Designing a minibinder against a Fis family transcriptional regulator

The target is a Fis family transcriptional regulator from Burkholderiaceae.

Target sequence: MLLPLPAAAVRNRSLKFHACLETVRRGFGQPQHLVELASLMYITWFLQRAGYGDLPLAQFHEAEQYMELANRRGAEKGTWLLDNEGYPSFECLLTLHDQQLSAAPAHAIVSAEDELMRFIDGDSPSPLPAMPA

Starting binder sequence: MDKREILRRLEREFMEEFQRILAEATGDNYREVQRRLEDLVYDYVYRVEAATGPGSGTVEALRRLLRQVRLLAKLIFRPR

Computed backbone of the complex, before any changes:
């Protein structure tokens, strides 16, 4: 699969993630919405590592922290939302991901999804490299 | 009670139990909490299949939900 995804598939994936963020922003977030956004965050990182995008590593770590805080709050209080500064952070990731979906060949996207599944099934707490000291 | 009402009730019961299990979680018991959440997902998917019949994408729904629970657990119980 050396070709990009078909336009309809790109649109469907983009709509899914944008809808998740909007649902959370409007106060209707559920655990599955935050998990989908976390999946987006890590897929976006894997695609950047494969050569698609150039967002600073610190911004990935920042998004991960917002996601971690949001999920801990959800577990404790039953409210599944991001801190106010998390929304622009994830809007930036959504924009990058839309660019990745348009530019990357289908096999690169499948590989990034496989990396996500390996991370989920493995023992590592994060797929992000450590920030320099 | 029609199928849509049954499915809405199953989803509500699932989400209520899901939240109850999460509220009991600590960093010291996360493997047990993850196991309980996974068991809940199996039970939920089984009940949905019973209400809607076999071949409704049940295996794929199960895989997706189990992966979602595992990722959620990593985000909540991530060591510092």
């Amino acid at each position: 699969m050396l070709l990009p995804l078909p336009a309809a598939a790109v649109r469907n994936r983009s709509l899914k993630f944008h809808a998740c963020l909007e649902t959370v922003r409007r106060g209707f977030g559920q655990p599955q919405h935050l998990v989908e956004l976390a999946s987006l965050m890590y897929i976006t990182w894997f695609l950047q590592r494969a050569g698609y995008g150039d967002l600073p590593l610190a911004q990935f770590h920042e998004a991960e922290q917002y996601m971690e805080l949001a999920n801990r709050r959800g577990a404790e209080k039953g409210t599944w939302l991001l801190d106010n500064e998390g929304y622009p952070s994830f809007e930036c990731l959504l924009t990058l991901h839309d660019q990745q979906l348009s530019a990357a060949p289908a096999h690169a996207i499948v590989s990034a999804e496989d990396e996500l599944m390996r991370f989920i099934d493995g023992d590592s707490p994060s797929p992000l490299p450590a920030m320099p000291a | 009670m029609d199928k849509r009402e049954i499915l809405r009730r199953l989803e509500r019961e699932f989400m209520e139990e899901f939240q109850r299990i999460l509220a009991e979680a600590t960093g010291d018991n996360y493997r047990e909490v993850q196991r309980r959440l996974e068991d809940l997902v199996y039970d939920y998917v089984y009940r949905v299949e019973a209400a809607t019949g076999p071949g409704s994408g049940t295996v794929e729904a199960l895989r997706r939900l189990l992966r979602q629970v595992r990722l959620l657990a990593k985000l909540i119980f991530r060591p510092r």

All structures and binding outcomes here are computed predictions, not experimental measurements.

1. Problem: The starting design, our first incumbent, receives E11F, M15N and D43K. Its M15, in helix 1, rests against the target's P31, while E11 and D43 make no lasting target contact. How does the variant rank? Solution: It ranks far lower, and the model cannot place it reliably on the target. With three simultaneous replacements and no dependable structure, the cause remains open.

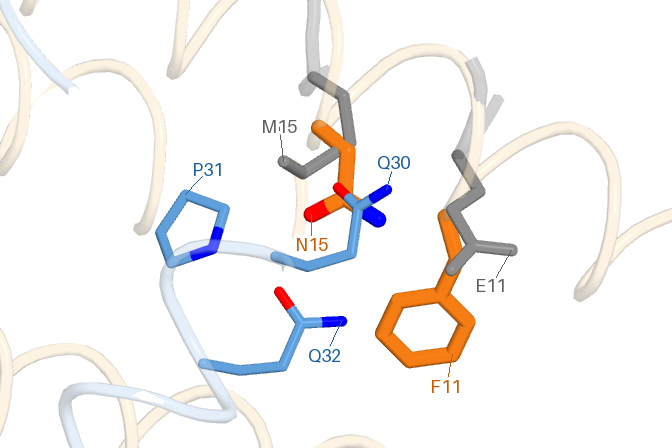
M15N and E11F near target Q30, P31 and Q32, with old side chains in gray, new ones in orange and target residues in blue. Dashes in these pictures mark polar contacts in a single prediction; the text follows the consensus of the predictions, so the two can differ.

2. Problem: Binder Q19 hydrogen-bonds to the backbone of target G74 and A75, and binder L75, in helix 3, lies against target M67 and N71. What follows from Q19N with L75F? Solution: The variant ranks lower. N19 finds no stable partner, and the binder shifts, bringing F75 against target V35, A38, Y42, F119 and I120. Helix 1 loses contacts with target P31 and A75, which may outweigh what the ring gains.

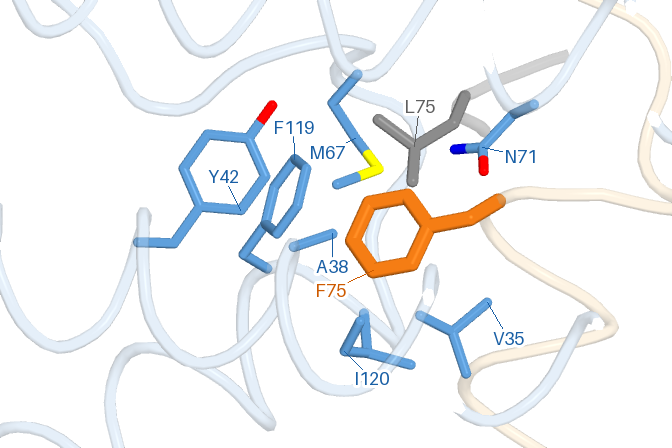
L75F with target V35, A38, Y42, M67, N71, F119 and I120.

3. Problem: M15N is paired with L75A, changing the binder's contacts with target P31 and with target M67 and N71, respectively. Where does this variant land? Solution: Far lower than the incumbent, with no trustworthy placement. Alanine probably leaves empty space where leucine met the target, though the pair cannot separate the two effects.

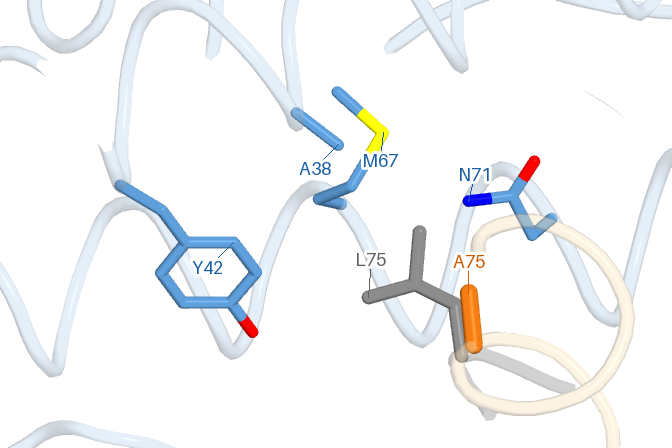
L75A with target A38, Y42, M67 and N71.

4. Problem: Binder L72 touches target V35, N71 and W80. R78, in the binder's tail, forms salt bridges with target E64 and E68, bonds to the backbone of target R72 and touches target P125. What do L72V and R78F do? Solution: They rank far lower. V72 only grazes target V35, and F78 lies along target D123, S124 and P125. Binder R80 picks up a salt bridge to target E64, apparently too little to offset a shortened hydrophobic side chain and the loss of R78's charge.

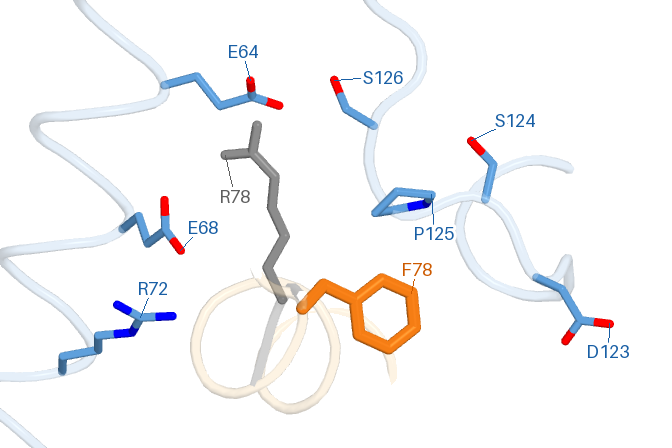
R78F with target E64, E68, R72 and D123 through S126.

5. Problem: Binder R70 touches target I120 and pairs with target D121. Binder K74 lies against target F119 and I120 and hydrogen-bonds to the backbone of F119, G122 and S124. How do R70E and K74R fare? Solution: The variant ranks far lower and has no reliable bound structure. Glutamate would put negative charge beside target D121, and arginine's broad tip may fit poorly among backbone oxygens that suit lysine's compact amino group.

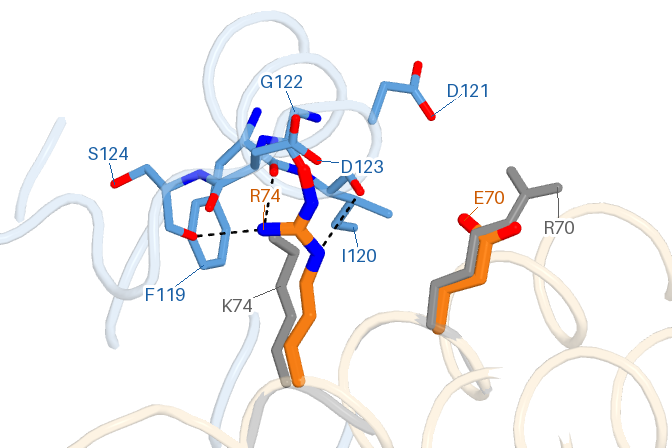
K74R and R70E with target F119 through S124.

6. Problem: Binder F18 sits against target P31, and binder L75 against target M67 and N71. What is the effect of F18M with L75A? Solution: The pair ranks lower. M18 retains the proline contact, but A75 only brushes target E68 and N71, and binder R78 loses its bond to the target R72 backbone. Lost bulk at binder position 75 is the likelier explanation.

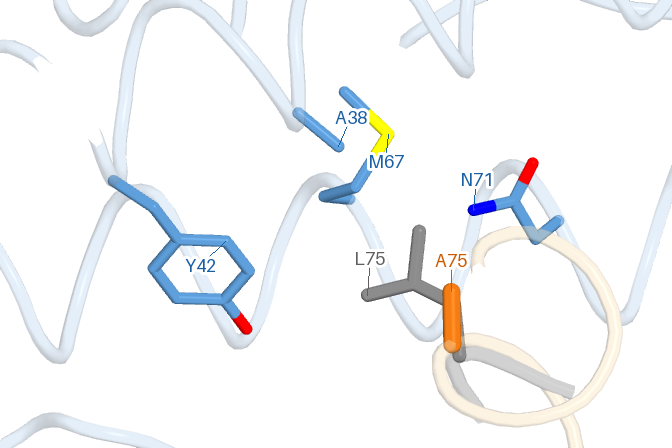
L75A beside target A38, Y42, M67 and N71.

7. Problem: Q19I, R70K and L75A alter the binder residues that meet, respectively, the backbone of target G74 and A75, target I120 and D121, and target M67 and N71. How does the combination compare? Solution: It ranks far lower, and its position on the target is uncertain. Lysine preserves the charge, but isoleucine's side chain cannot hydrogen-bond and alanine again removes bulk, so several losses may add up.

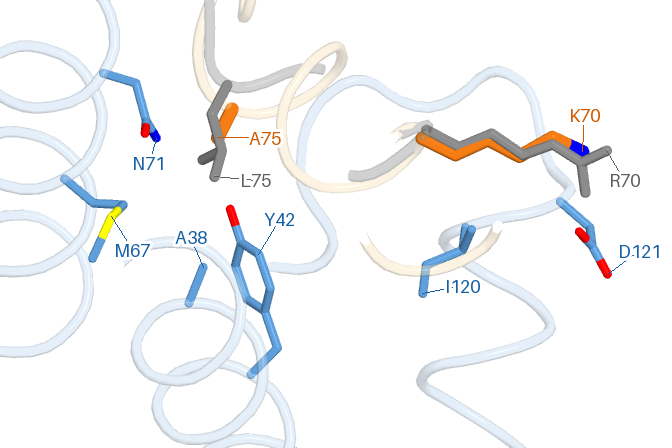
L75A and R70K with target A38, Y42, M67, N71, I120 and D121.

8. Problem: M15N is combined with A73L. Binder M15 touches target P31, whereas A73, in helix 3, has no regular target contact. What happens? Solution: The variant ranks higher and becomes the incumbent, carrying both replacements forward. Neither new side chain holds a steady target contact. Binder I76 moves from target A75 to target R72, whose backbone bond to binder R78 is lost. These contacts do not explain the gain. Leucine might stabilize the binder's own fold, but no variant tests it alone.

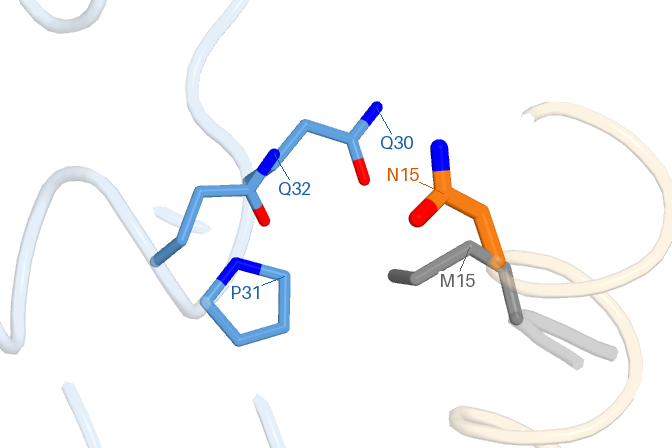
M15N with target Q30, P31 and Q32.

9. Problem: In the incumbent, F18 touches target P31, Q19 reaches target G74, A75, G78 and W80, and L75 meets target M67 and N71. What comes of F18M, Q19N and L75F together? Solution: This variant ranks higher, and all three replacements pass into the new incumbent. M18 stays on target P31, N19 hydrogen-bonds to target W80, and F75 nestles among target A38, Y42, M67, E68 and N71. Binder N15 and L72 also gain contacts with target Q30 and P31, respectively. The ring plausibly fills its pocket better than leucine. Yet Q19N and L75F ranked lower in variant 2, without M15N, F18M and A73L, so any benefit seems to depend on the surrounding sequence.

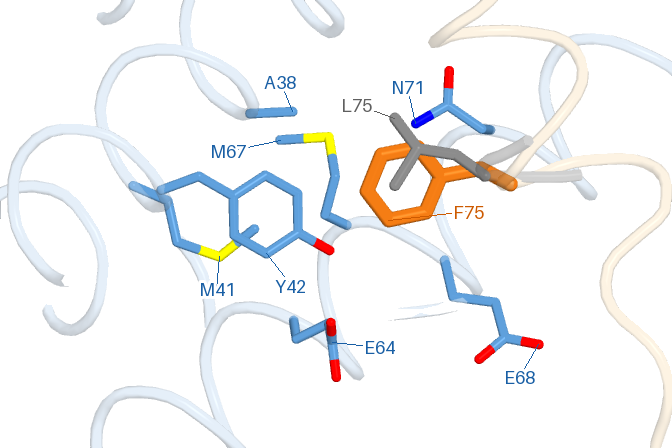
L75F with target A38, M41, Y42, E64, M67, E68 and N71.

10. Problem: Binder Q68 touches target V35 and hydrogen-bonds to target E36, while binder I76 lies against target N71 and A75. How do Q68E and I76L rank? Solution: Lower than the incumbent. L76 keeps the same partners, and E68 still touches target V35 but now carries negative charge close to target E36. Trading a hydrogen bond for repulsion is the likely cost.

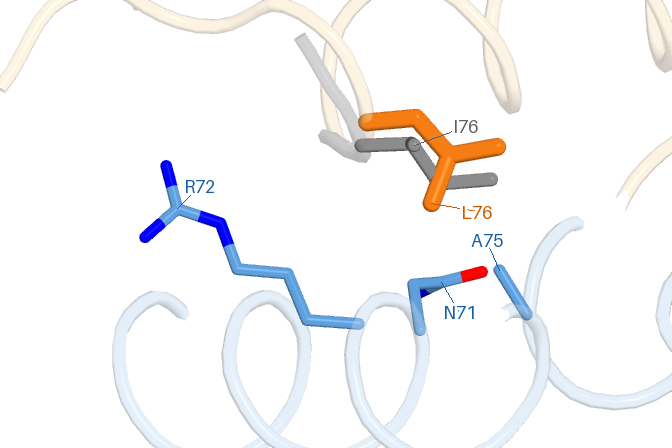
I76L with target N71, R72 and A75.

11. Problem: Binder R67 touches target M117 and I120 and pairs with target D121, F75 occupies the pocket by target Y42 and M67, and I76 meets target N71 and A75. What results from R67A, F75A and I76L? Solution: The ranking falls far lower. L76 preserves its contacts, but A67 retains only target M117, and A75 scarcely reaches target E68 and N71. Binder L72 also loses target P31 and W80. An emptied pocket and a missing salt bridge probably both contribute.

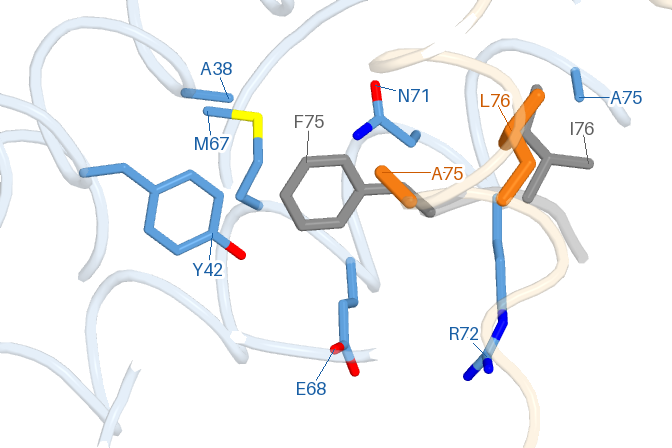
F75A and I76L with target A38, Y42, M67, E68, N71, R72 and A75.

12. Problem: Binder L22 rests on target A75 and W80, A23 skims target A75, and R70 meets target I120 and D121. What about L22K, A23S and R70I? Solution: Together they rank far lower. K22 and S23 have no persistent contacts, and the binder's N15, M18 and N19 lose their partners too. I70 keeps target I120 but cannot form the salt bridge, while binder E38 now lies near the like-charged target D121. Lysine likely suits the hydrophobic patch poorly, loosening helix 1.

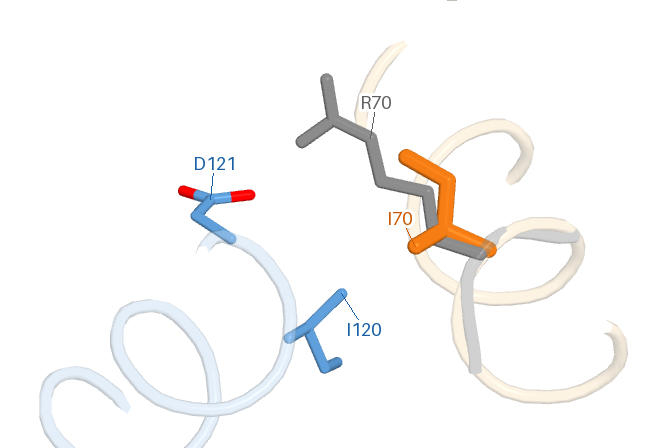
R70I with target I120 and D121.

13. Problem: Binder N15 touches target Q30, R67 meets target M117, I120 and D121, and L72 sits among target P31, V35, N71 and W80. Where do N15A, R67V and L72H leave the design? Solution: It ranks far lower, with no dependable docking. Valine cannot form a salt bridge, and the more polar histidine may be a poor match for leucine's largely hydrophobic surroundings.

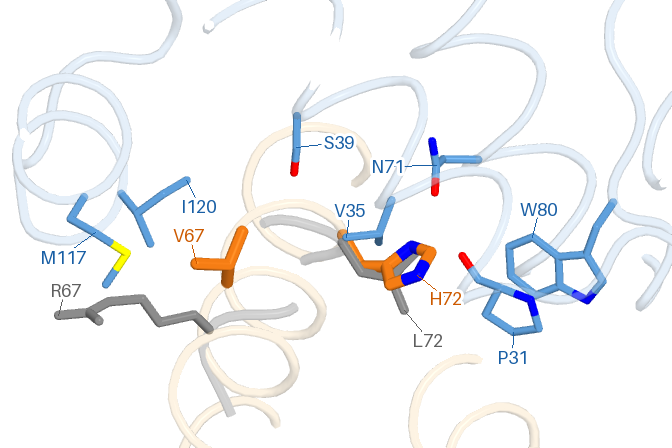
L72H and R67V with target P31, V35, S39, N71, W80, M117 and I120.

14. Problem: Binder E11 lightly touches target Q32, and Q34, in helix 2, has no sustained target contact. What do E11F and Q34L bring? Solution: A far lower rank, and a complex the model cannot settle. The old contacts do not account for this. Replacing polar residues with hydrophobic ones might disturb the binder itself.

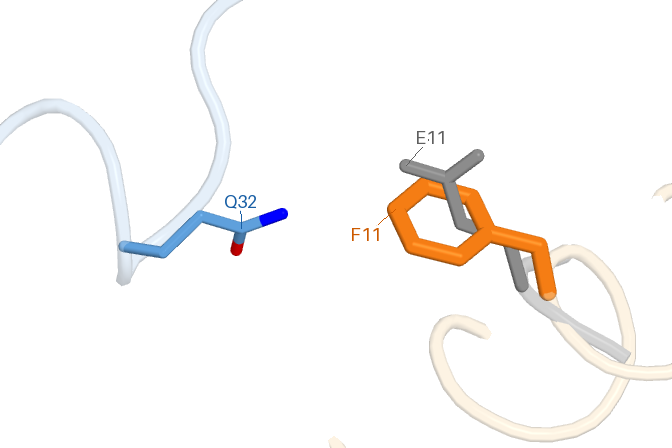
E11F near target Q32, with the variant laid onto the earlier design's pose.

15. Problem: Binder L71 lies against target V35 and I120, and binder F75 against target A38, Y42, M67, E68 and N71. How does the design respond to L71V and F75V? Solution: The variant ranks far lower and cannot be positioned with confidence. Valine is hydrophobic but probably too short to reach these surfaces, and its branching near the backbone is less favorable in a helix.

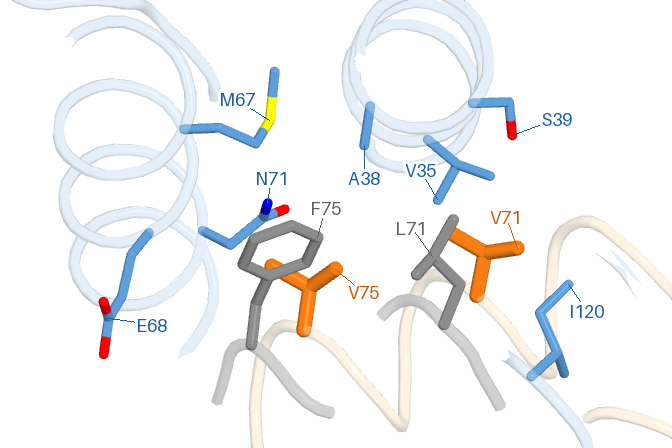
F75V and L71V with target V35, A38, S39, M67, E68, N71 and I120.

16. Problem: E11F and Q68E are combined, changing the binder's faint contact with target Q32 and its contacts with target V35 and E36. What is the result? Solution: This pair ranks far lower. F11 still only skims target Q32, while binder E68 keeps target V35 but faces the like charge of target E36. Repulsion may again contribute, and the ring gains no evident contact in return.

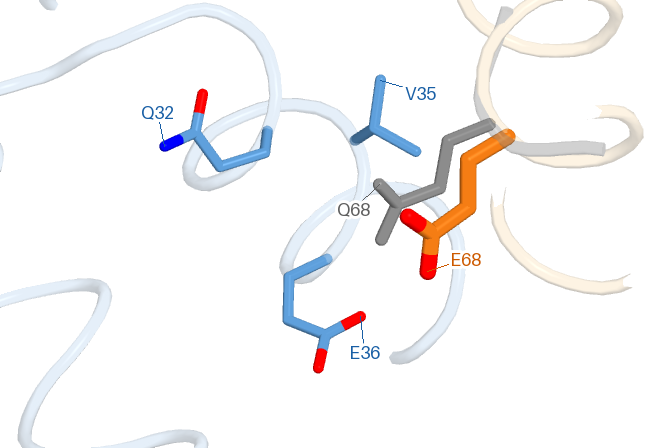
Q68E with target Q32, V35 and E36.

17. Problem: Binder L22 touches target A75 and W80, Q68 meets target V35 and E36, and R78 engages target E64, E68 and the R72 backbone. How do L22W, Q68A and R78N perform? Solution: They rank far lower, leaving the binding arrangement unresolved. Tryptophan may crowd its site, alanine lacks glutamine's hydrogen-bonding amide, and neutral asparagine cannot replace arginine's salt bridges. Any of these could be responsible.

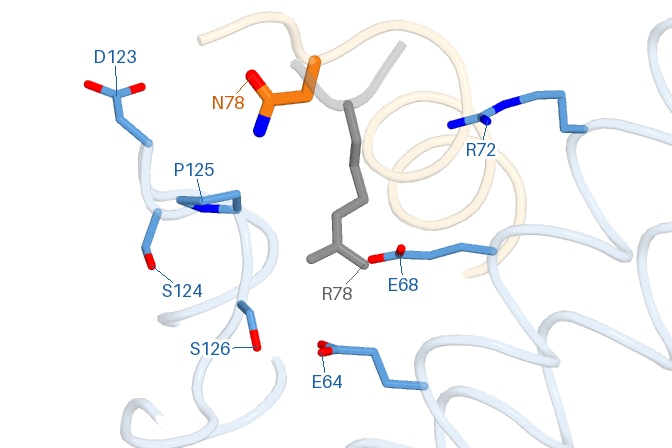
R78N with target E64, E68, R72 and D123 through S126.

18. Problem: L22W is joined by R67A and Q68T, replacing binder residues that meet, respectively, target A75 and W80, target M117, I120 and D121, and target V35 and E36. How does this variant compare? Solution: It ranks far lower, with no credible placement. Possible crowding by tryptophan comes with two shorter side chains that would struggle to reach the target's acidic residues, so no single cause stands out.

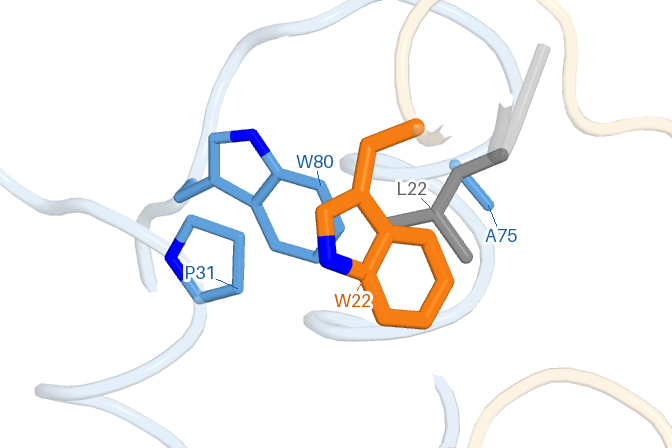
L22W with target P31, A75 and W80.

The best design overall is variant 9, which carries M15N, F18M, Q19N, A73L and L75F. It ranks far higher than the starting design, and its interface is predicted with confidence.

Final binder sequence: MDKREILRRLEREFNEEMNRILAEATGDNYREVQRRLEDLVYDYVYRVEAATGPGSGTVEALRRLLRQVRLLLKFIFRPR

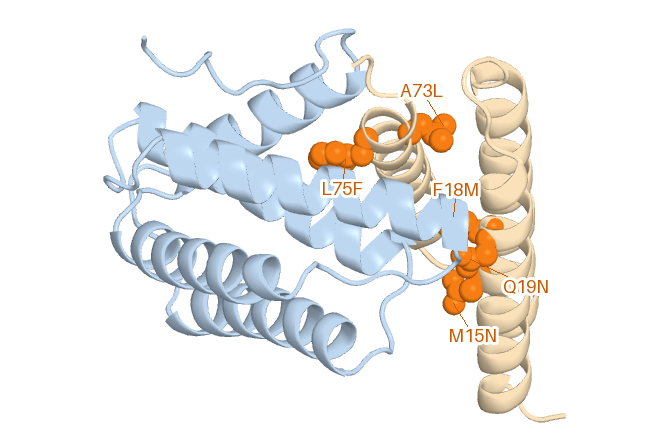
The final complex, with the target in pale blue, the binder in pale orange and side chains that differ from the start as orange spheres.

The predictions favor a binder whose helix 3 carries most of the interface through sizeable hydrophobic side chains: L71 against target V35 and I120, L72 against target P31, V35 and W80, I76 against target N71 and A75, and F75 in the pocket by target A38, Y42 and M67. Helix 1 adds M18 on target P31, L22 on target A75 and W80, and a hydrogen bond from N19 to target W80. The F75 and N19 pairing is favored only alongside the other retained replacements, including L73, whose role is unexplained.

Around this core, the predictions favor polar and positive partners: binder R67 and R70 for target D121, R78 for target E64 and E68, K74 for the backbone around target G122, and neutral Q68 for target E36. They disfavor shrinking binder positions 71, 72 or 75, removing those arginines, placing glutamate at 68 or 70, lysine or tryptophan at 22, and phenylalanine at 11. Because every variant combines replacements, these preferences are inferences rather than isolated effects.